# Minibinder variants against a DUF3795 domain-containing protein

The target was a DUF3795 domain-containing protein from a Candidatus Woesearchaeota archaeon.

Target sequence: MEKNLCQLEELKLHCMGCCGHDFKSRYEVEKAIKKNTASFHKAEDKRKWGRRSPGYVRPCGICYNIILDGYKAYCPLHPSKNQGKDLRDSDCELDYLCKTFKLFKMWDEKKQQRFLDFLKSKNLDWYEYSIGMDQNLLLEEFQKLEETSER

Starting binder sequence: MSEEEFYDAAYALFRRRYPAIFEYQERLRAMGGERGADALHEARKEGFRIFFIFLAREERKEARRQGLQ

Co-folded model of the target and the binder:
């Protein structure tokens, strides 16, 4: 079974942790994402929009291309949003996966499900989920619970 | 000049002045694989940390030139 921890629609969990560095406060990140989102809705060409700044990362840490649609934070250039076509710049970190996702892929189905149940119990929004994944806080908490359970 | 235009100009200057930062990142990108992707992620994180220090410095220079502090 392929579960994508970055965009877990069944749990309404949407992670932006890989799309930026050293995220600042929720307020600063939300302000930046609102700018991204507004500019995206005015854009006529997704690819051109996604290349509007050579820097790619805002001072608050978030990528220029992350938008917010309700509870969903995502990159609209991702192949999953474009019928399989990847519109992202070749300068993006296309091959990067966070530590938690790499470990998750190695776990058996029962452990994967226990992690998903753990995530569901945390009742996270996109910001909390993103920070928790980026800083490995969710992984560390889960591993502690698993260790205690085994003893 | 808008905040975003200033950012873009500062980034272009940063790339010209410190090409080794970006050359290193390109070597890591060319390495590929899981190790290459992990190393690139850390190098880009560090590259942006350095750039934001540079950007703040450039902002202070511009503010001083305009008498804003």
């Amino acid at each position: 079974m392929e579960k994508n921890l970055c965009q877990l629609e069944e749990l309404k969990l949407h992670c932006m942790g890989c799309c930026g560095h050293d995220f600042k406060s929720r307020y600063e990140v939300e302000k930046a994402i609102k700018k991204n989102t507004a500019s995206f809705h005015k854009a006529e060409d997704k690819r051109k929009w996604g290349r509007r700044s050579p820097g790619y990362v805002r001072p608050c840490g978030i990528c220029y291309n992350i938008i917010l649609d309700g509870y969903k934070a995502y990159c609209p250039l991702h192949p999953s949003k474009n019928q399989g076509k990847d519109l992202r710049d070749s300068d993006c970190e296309l091959d990067y996966l966070c530590k938690t996702f790499k470990l998750f892929k190695m776990w058996d189905e029962k452990k994967q499900q226990r992690f998903l149940d753990f995530l569901k119990s945390k009742n996270l929004d996109w910001y909390e989920y993103s920070i928790g994944m980026d800083q490995n806080l969710l992984l560390e908490e889960f591993q502690k619970l698993e260790e205690t359970s085994e003893r | 000049m808008s905040e975003e235009e200033f950012y873009d100009a500062a980034y272009a200057l940063f790339r010209r002045r410190y090409p080794a930062i970006f050359e290193y990142q390109e070597r890591l990108r060319a390495m590929g694989g899981e190790r290459g992707a992990d190393a690139l992620h850390e190098a880009r994180k560090e590259g942006f940390r350095i750039f934001f220090i540079f950007l703040a410095r450039e902002e202070r220079k511009e503010a001083r030139r305009q008498g804003l502090q």

All structures and outcomes here were computed rather than measured, with each effect judged by comparing predicted interfaces.

## Helix 1 and the loop around target Y56

The first variant was Y7->S + D8->F. Binder Y7 had rested against target G55 and P59 and hydrogen-bonded to the V57 backbone, while binder D8 had touched target P54 and hydrogen-bonded to S53. Predicted binding surpassed that of the starting design, and the variant became the current lead. S7 only grazed target Y56, but F8 settled against target R52, S53, Y56 and Y64. Binder Y11 moved onto target Y56, and binder R15 gained a salt bridge to target D91. The new ring probably suited the neighbouring tyrosines, although neither replacement was tried alone.

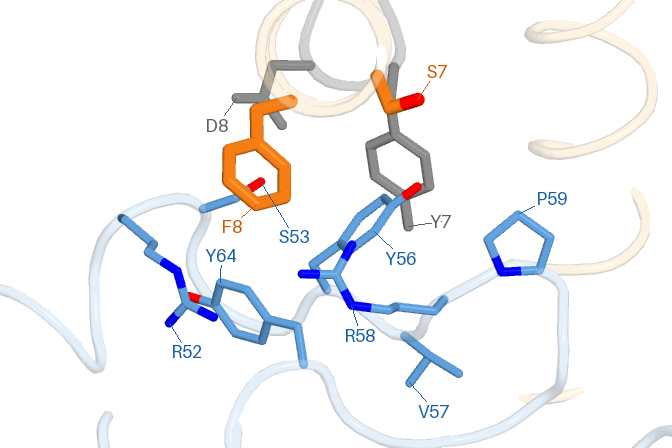
Y7->S + D8->F beside target R52, S53, Y56, P59 and Y64, with old side chains in gray, new ones in orange and target residues in blue. Each close-up shows one of several predicted models, with close polar atoms joined by dashes; a bond that most other predictions lack is treated as absent in the text.

## Helix 3 at target R58 and P59, and nearby helices

F52->V replaced a binder ring lying against target R58 and P59. The variant was predicted to bind less avidly than the current lead. V52 only brushed P59, probably being too short to cover this surface. Binder F8 and Y11 also slid from target Y56 toward P54, and the bridge from binder R15 to target D91 was lost.

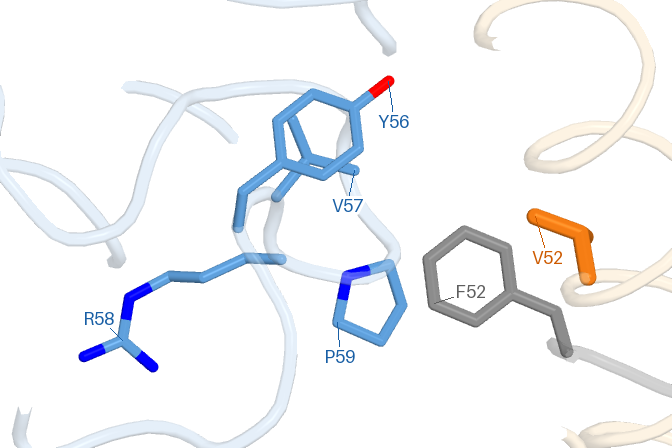
F52->V near target V57, R58 and P59.

F52->Y changed the same ring at target R58 and P59. The predicted effect on binding was positive, and this variant became the current lead, retaining S7 and F8. Y52 kept both contacts, reached target H21 and hydrogen-bonded to the backbone of target V57 and R58. Tyrosine apparently preserved the ring's fit while adding a hydroxyl for the loop's exposed backbone.

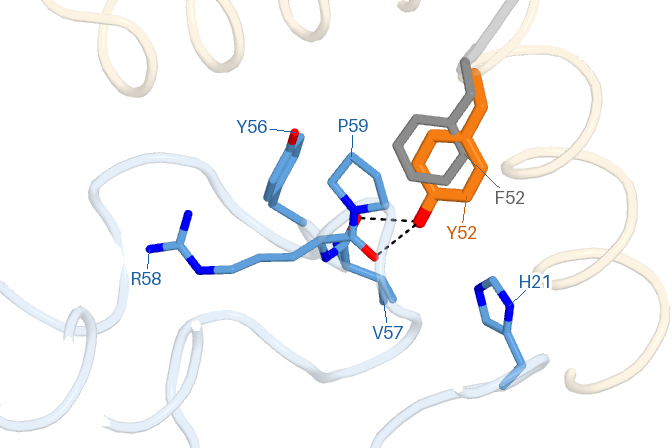
F52->Y with target H21, V57, R58 and P59.

In R29->M + F51->L, binder R29 had hydrogen-bonded to the backbone of target S90, D91 and C92, and binder F51 had touched target Y56. Predicted affinity fell steeply. The variant could not be placed reliably on the target, so its contacts were unknown. Methionine cannot donate arginine's hydrogen bonds, but losing the ring at position 51 may also have mattered.

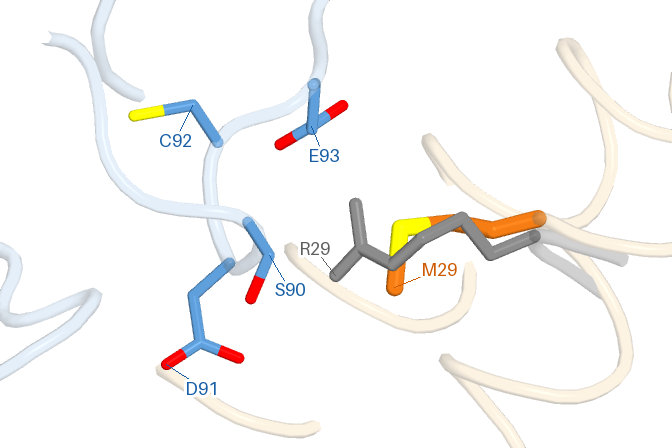
R29->M near target S90, D91 and C92, with the variant laid onto the earlier design's pose.

Y52->R removed the binder tyrosine that touched target H21, R58 and P59 and bonded to the loop backbone. Modelled binding trailed that of the current lead. The arginine hydrogen-bonded instead to the backbone of target D22, P59 and C60, close to the like charge of target K24. Binder F8 and Y11 again left target Y56. The new bonds seemingly did not make up for the missing ring and the possible repulsion.

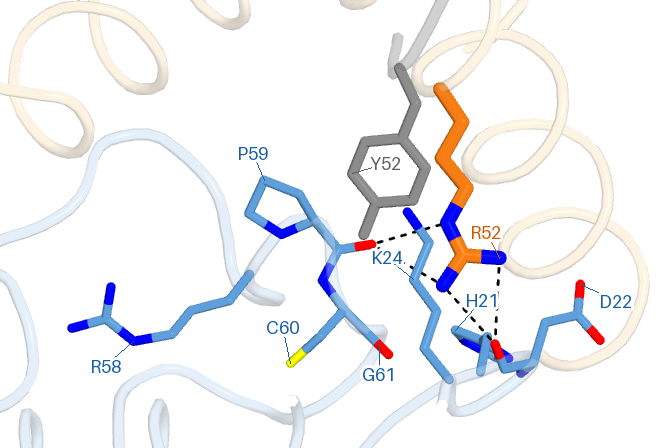
Y52->R among target D22, K24, R58, P59 and C60.

F8->Y + Y52->P altered the binder ring against target R52, S53, Y56 and Y64, and the one against target H21, R58 and P59. The variant was expected to bind far less avidly than the current lead. Y8 touched only target P54, and P52 made no lasting contact. Proline may have disturbed helix 3 as well as removing a ring, but the cost could not be divided between the replacements.

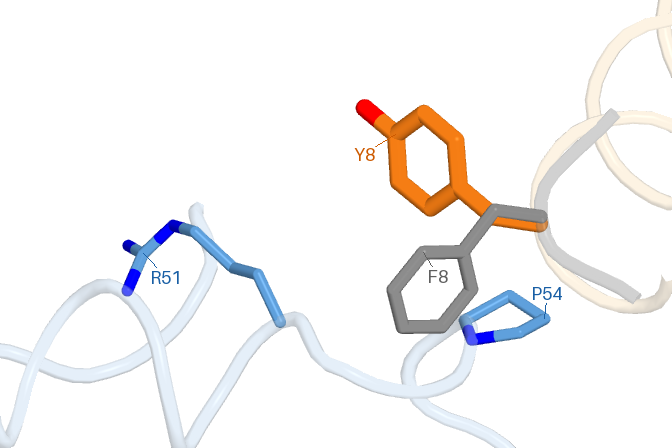
F8->Y near target R51 and P54, with the old binder laid onto the new pose.

Y52->D put an acid in place of the binder ring at target H21, R58 and P59. Its predicted effect on binding was strongly negative. D52 formed a salt bridge with target K24 but lost the tyrosine's contacts, and binder F8 came away from target R52 and Y56. With both charges faring poorly here, the site appeared to favor an aromatic ring over charge pairing.

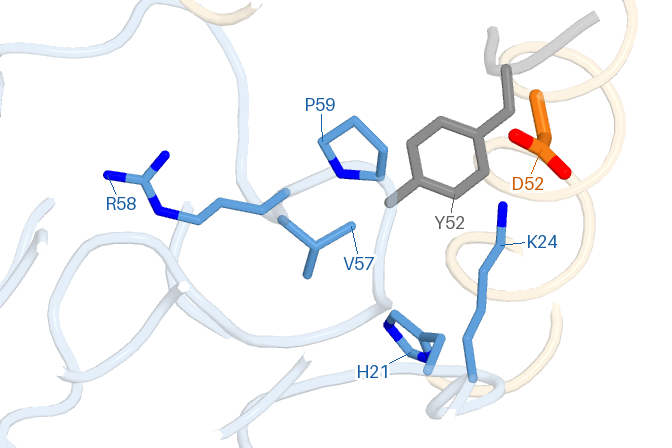
Y52->D with target H21, K24, R58 and P59.

## Binder residues facing target D91 and E93

R15->K + R44->Y replaced two binder arginines. R15 had paired with target D91, while R44 had paired with target E93 and hydrogen-bonded to the target G55 backbone. Computed affinity dropped sharply, and no dependable binding position emerged. Lysine retains a positive charge whereas tyrosine does not, making R44 the likelier cause, though this was not isolated.

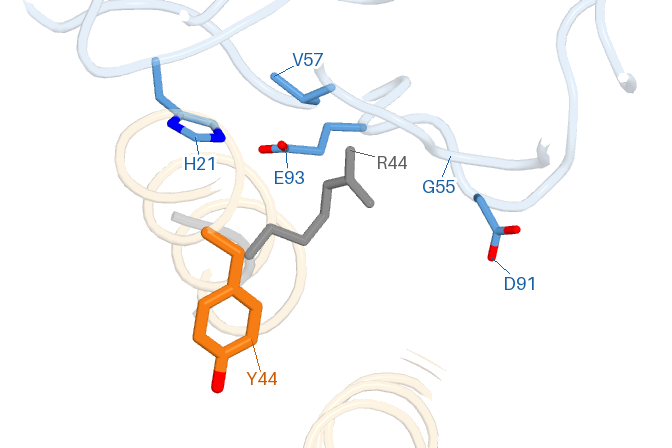
R44->Y near target G55, D91 and E93, with the variant laid onto the earlier design's pose.

E4->D + R44->I shortened the binder acid paired with target R58 and replaced the arginine linking target E93 and G55. Predicted binding fell far behind that of the current lead, again without a trustworthy model of the complex. Both variants lacking R44 had ended this way, suggesting that its charge and reach mattered, but each carried a second replacement.

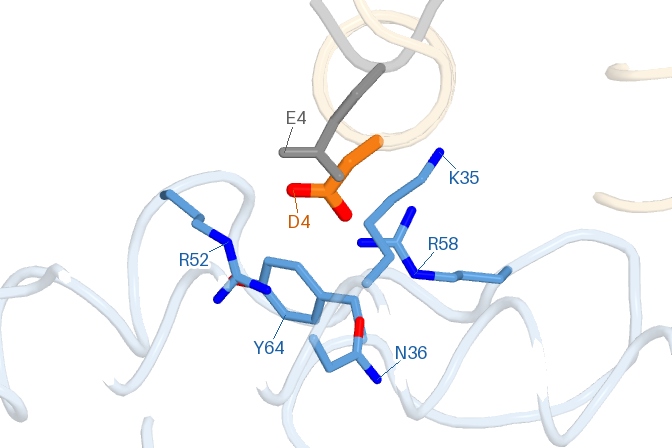
E4->D near target K35, R52 and R58, with the variant laid onto the earlier design's pose.

L40->R changed a binder leucine resting against target E93. The variant was predicted to bind much less avidly than the current lead. R40 did form a salt bridge with E93. However, target D91 switched its salt bridge from binder R15 to R29, which lost its hydrogen bond to target S90. Since binder H41 and R44 already engaged E93, another arginine may have crowded this network.

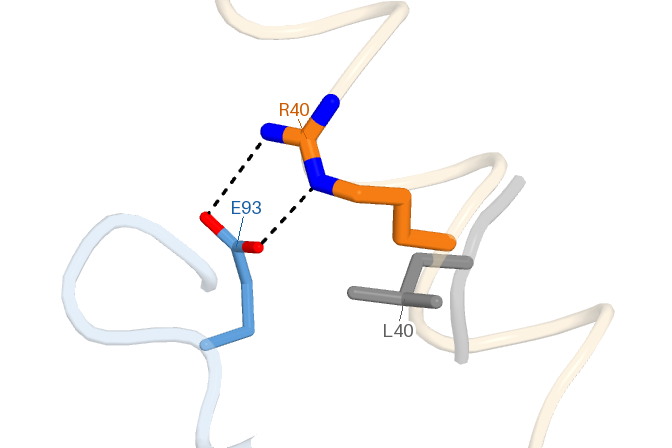
L40->R beside target E93.

## The surface around target Y56 and the acidic loop

F48->N replaced the binder ring nestled against target H21, Y56 and V57. The modelled effect on binding was a large loss. N48 only skimmed those residues, and binder Y52 lost its hold on target R58. The small polar side chain probably left this patch underfilled, despite a new salt bridge between binder E4 and target K35.

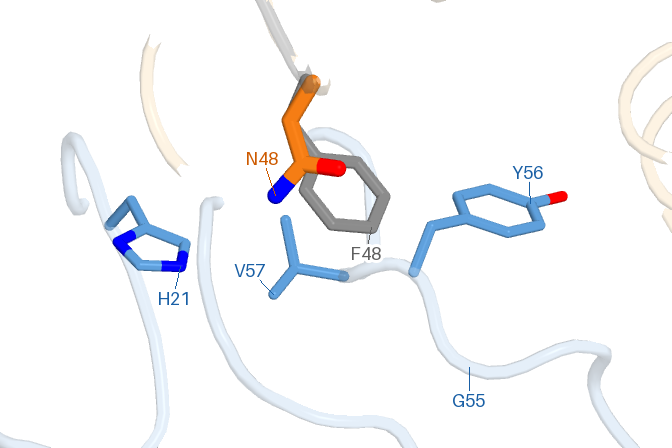
F48->N with target H21, Y56 and V57.

Y11->V exchanged a binder tyrosine that lay against target Y56. Predicted affinity was much lower. V11 still touched Y56 and added target P54, but binder F8 lost target Y56 and Y64. The larger ring may have helped to seat F8, and new salt bridges from binder E3 to target K35 and R58 did not compensate.

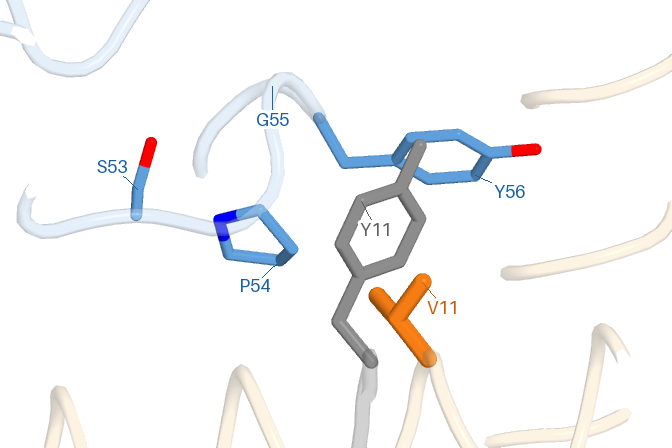
Y11->V near target P54, G55 and Y56.

H41->K replaced a binder histidine that hydrogen-bonded to target E93 and sat against target Y96. Computed binding trailed that of the current lead by a wide margin. K41 kept Y96 but left E93, bonding instead to the backbone of target C18 and G20. The compact ring may have fitted between E93 and Y96 better than a long, flexible chain.

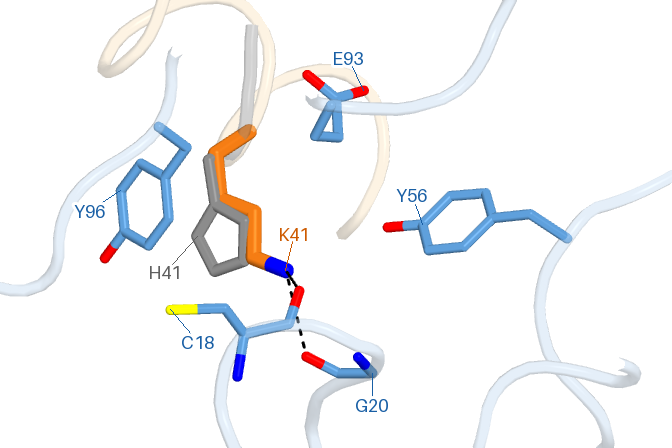
H41->K among target C18, G20, E93 and Y96.

H41->R + F48->R changed that histidine at target E93 and Y96 together with the binder ring at target H21, Y56 and V57. The variant was expected to bind far less avidly than the current lead. R41 formed salt bridges with target E93 and D134 and bonded to the backbone of target G17, C18 and G20. R48 kept the ring's neighbours and hydrogen-bonded to H21. These gains did not explain the result, though binder R44 lost target G55 and binder Y52 lost its packing against target R58. Partly burying two new charges may have been costly.

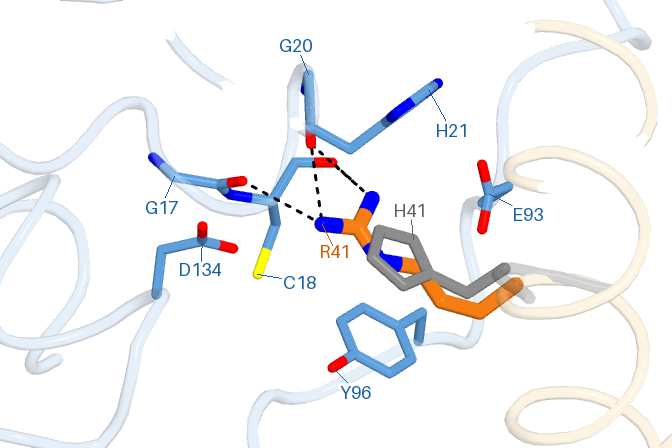
H41->R with target G17, C18, G20, E93, Y96 and D134.

R29->S shortened the binder arginine bonded to the backbone of target S90, D91 and C92. The predicted effect on binding was strongly negative. S29 made no sustained contact with the target. Together with the earlier methionine variant, this suggested that the position needed both length and hydrogen-bond donors.

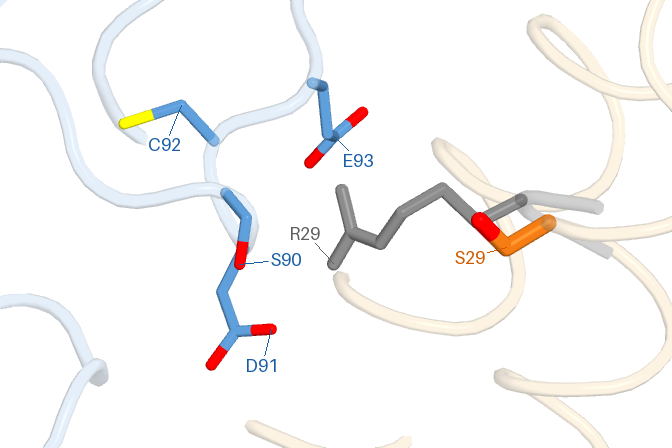
R29->S near target S90, D91 and C92.

Y11->I + F51->V replaced two binder rings that both touched target Y56. Modelled affinity declined steeply. Both new side chains still reached Y56, but binder F8 lost it and moved toward target P54, and binder R44 lost its bond to target G55. As with V11, smaller branched side chains seemed a poor substitute for rings, although the share of position 51 remained unknown.

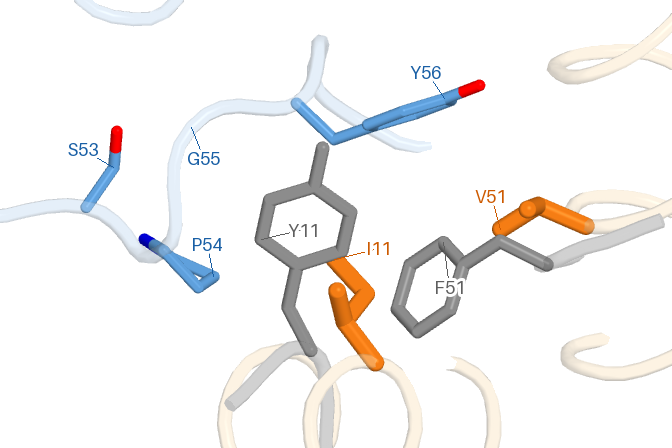
Y11->I + F51->V near target P54, G55 and Y56.

F8->Q replaced the binder ring set against target R52, S53, Y56 and Y64. Predicted binding fell well short of the current lead's. Q8 retained only S53. This single replacement supported the idea that F8 contributed to the first variant's gain, probably through its broad nonpolar face.

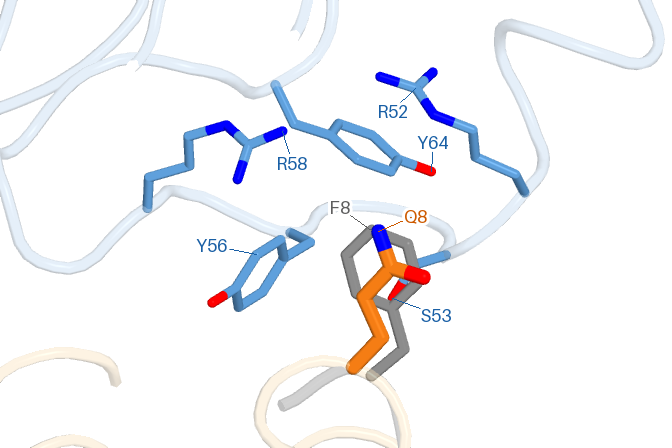
F8->Q with target R52, S53, Y56 and Y64.

A37->M + F48->W enlarged the binder alanine at target D95 and the binder ring at target H21, Y56 and V57. The variant was predicted to bind much less avidly than the current lead. M37 additionally reached target Y96, and W48 reached target G55, but binder R44 lost its bond to G55 and binder K45 left target D22. Extra bulk at either position may have displaced helix 3.

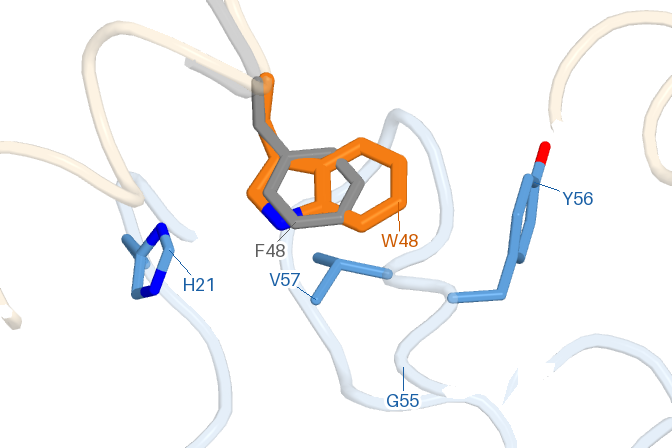
F48->W with target H21, G55, Y56 and V57.

## The whole interface

The best design overall carried Y7->S + D8->F + F52->Y. It had a confidently modelled interface and was predicted to bind better than the starting design.

Final binder sequence: MSEEEFSFAAYALFRRRYPAIFEYQERLRAMGGERGADALHEARKEGFRIFYIFLAREERKEARRQGLQ

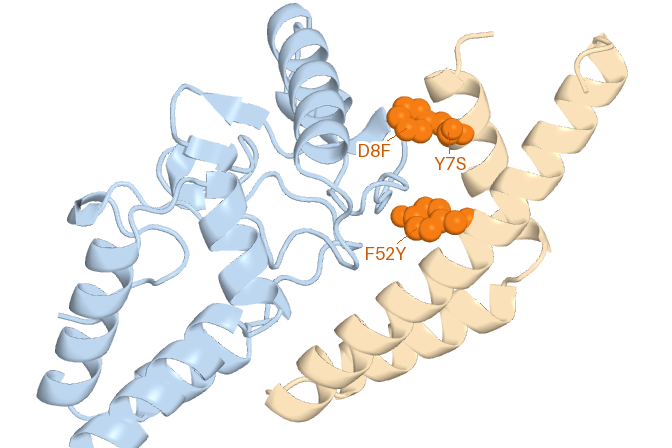
The final complex, with the target in pale blue, the binder in pale orange and the side chains that differ from the start as orange spheres.

The predictions favored aromatic side chains around the target stretch from R52 to P59. Binder F8 covered target Y56 and Y64, Y11 adjoined target Y56, and F48 lay across target H21, Y56 and V57. Binder position 52 did best with tyrosine, which combined packing against target R58 and P59 with backbone hydrogen bonds. Binder F51 also touched target Y56 but was never changed alone.

Along the acidic target loop from S90 to Y96, the predictions favored arginine at binder position 29 for backbone bonds, histidine at 41 and leucine at 40. Arginine at 44, linking target E93 and G55, also appeared important, on evidence from paired replacements only.

The predictions disfavored trading the rings at binder positions 8, 11, 48 and 52 for small or charged side chains, and adding positive charge at 40 or 41. Proline at 52 and extra bulk at 37 and 48 were suspect, though tested only in pairs. New salt bridges repeatedly failed to offset the loss of existing packing and backbone bonds.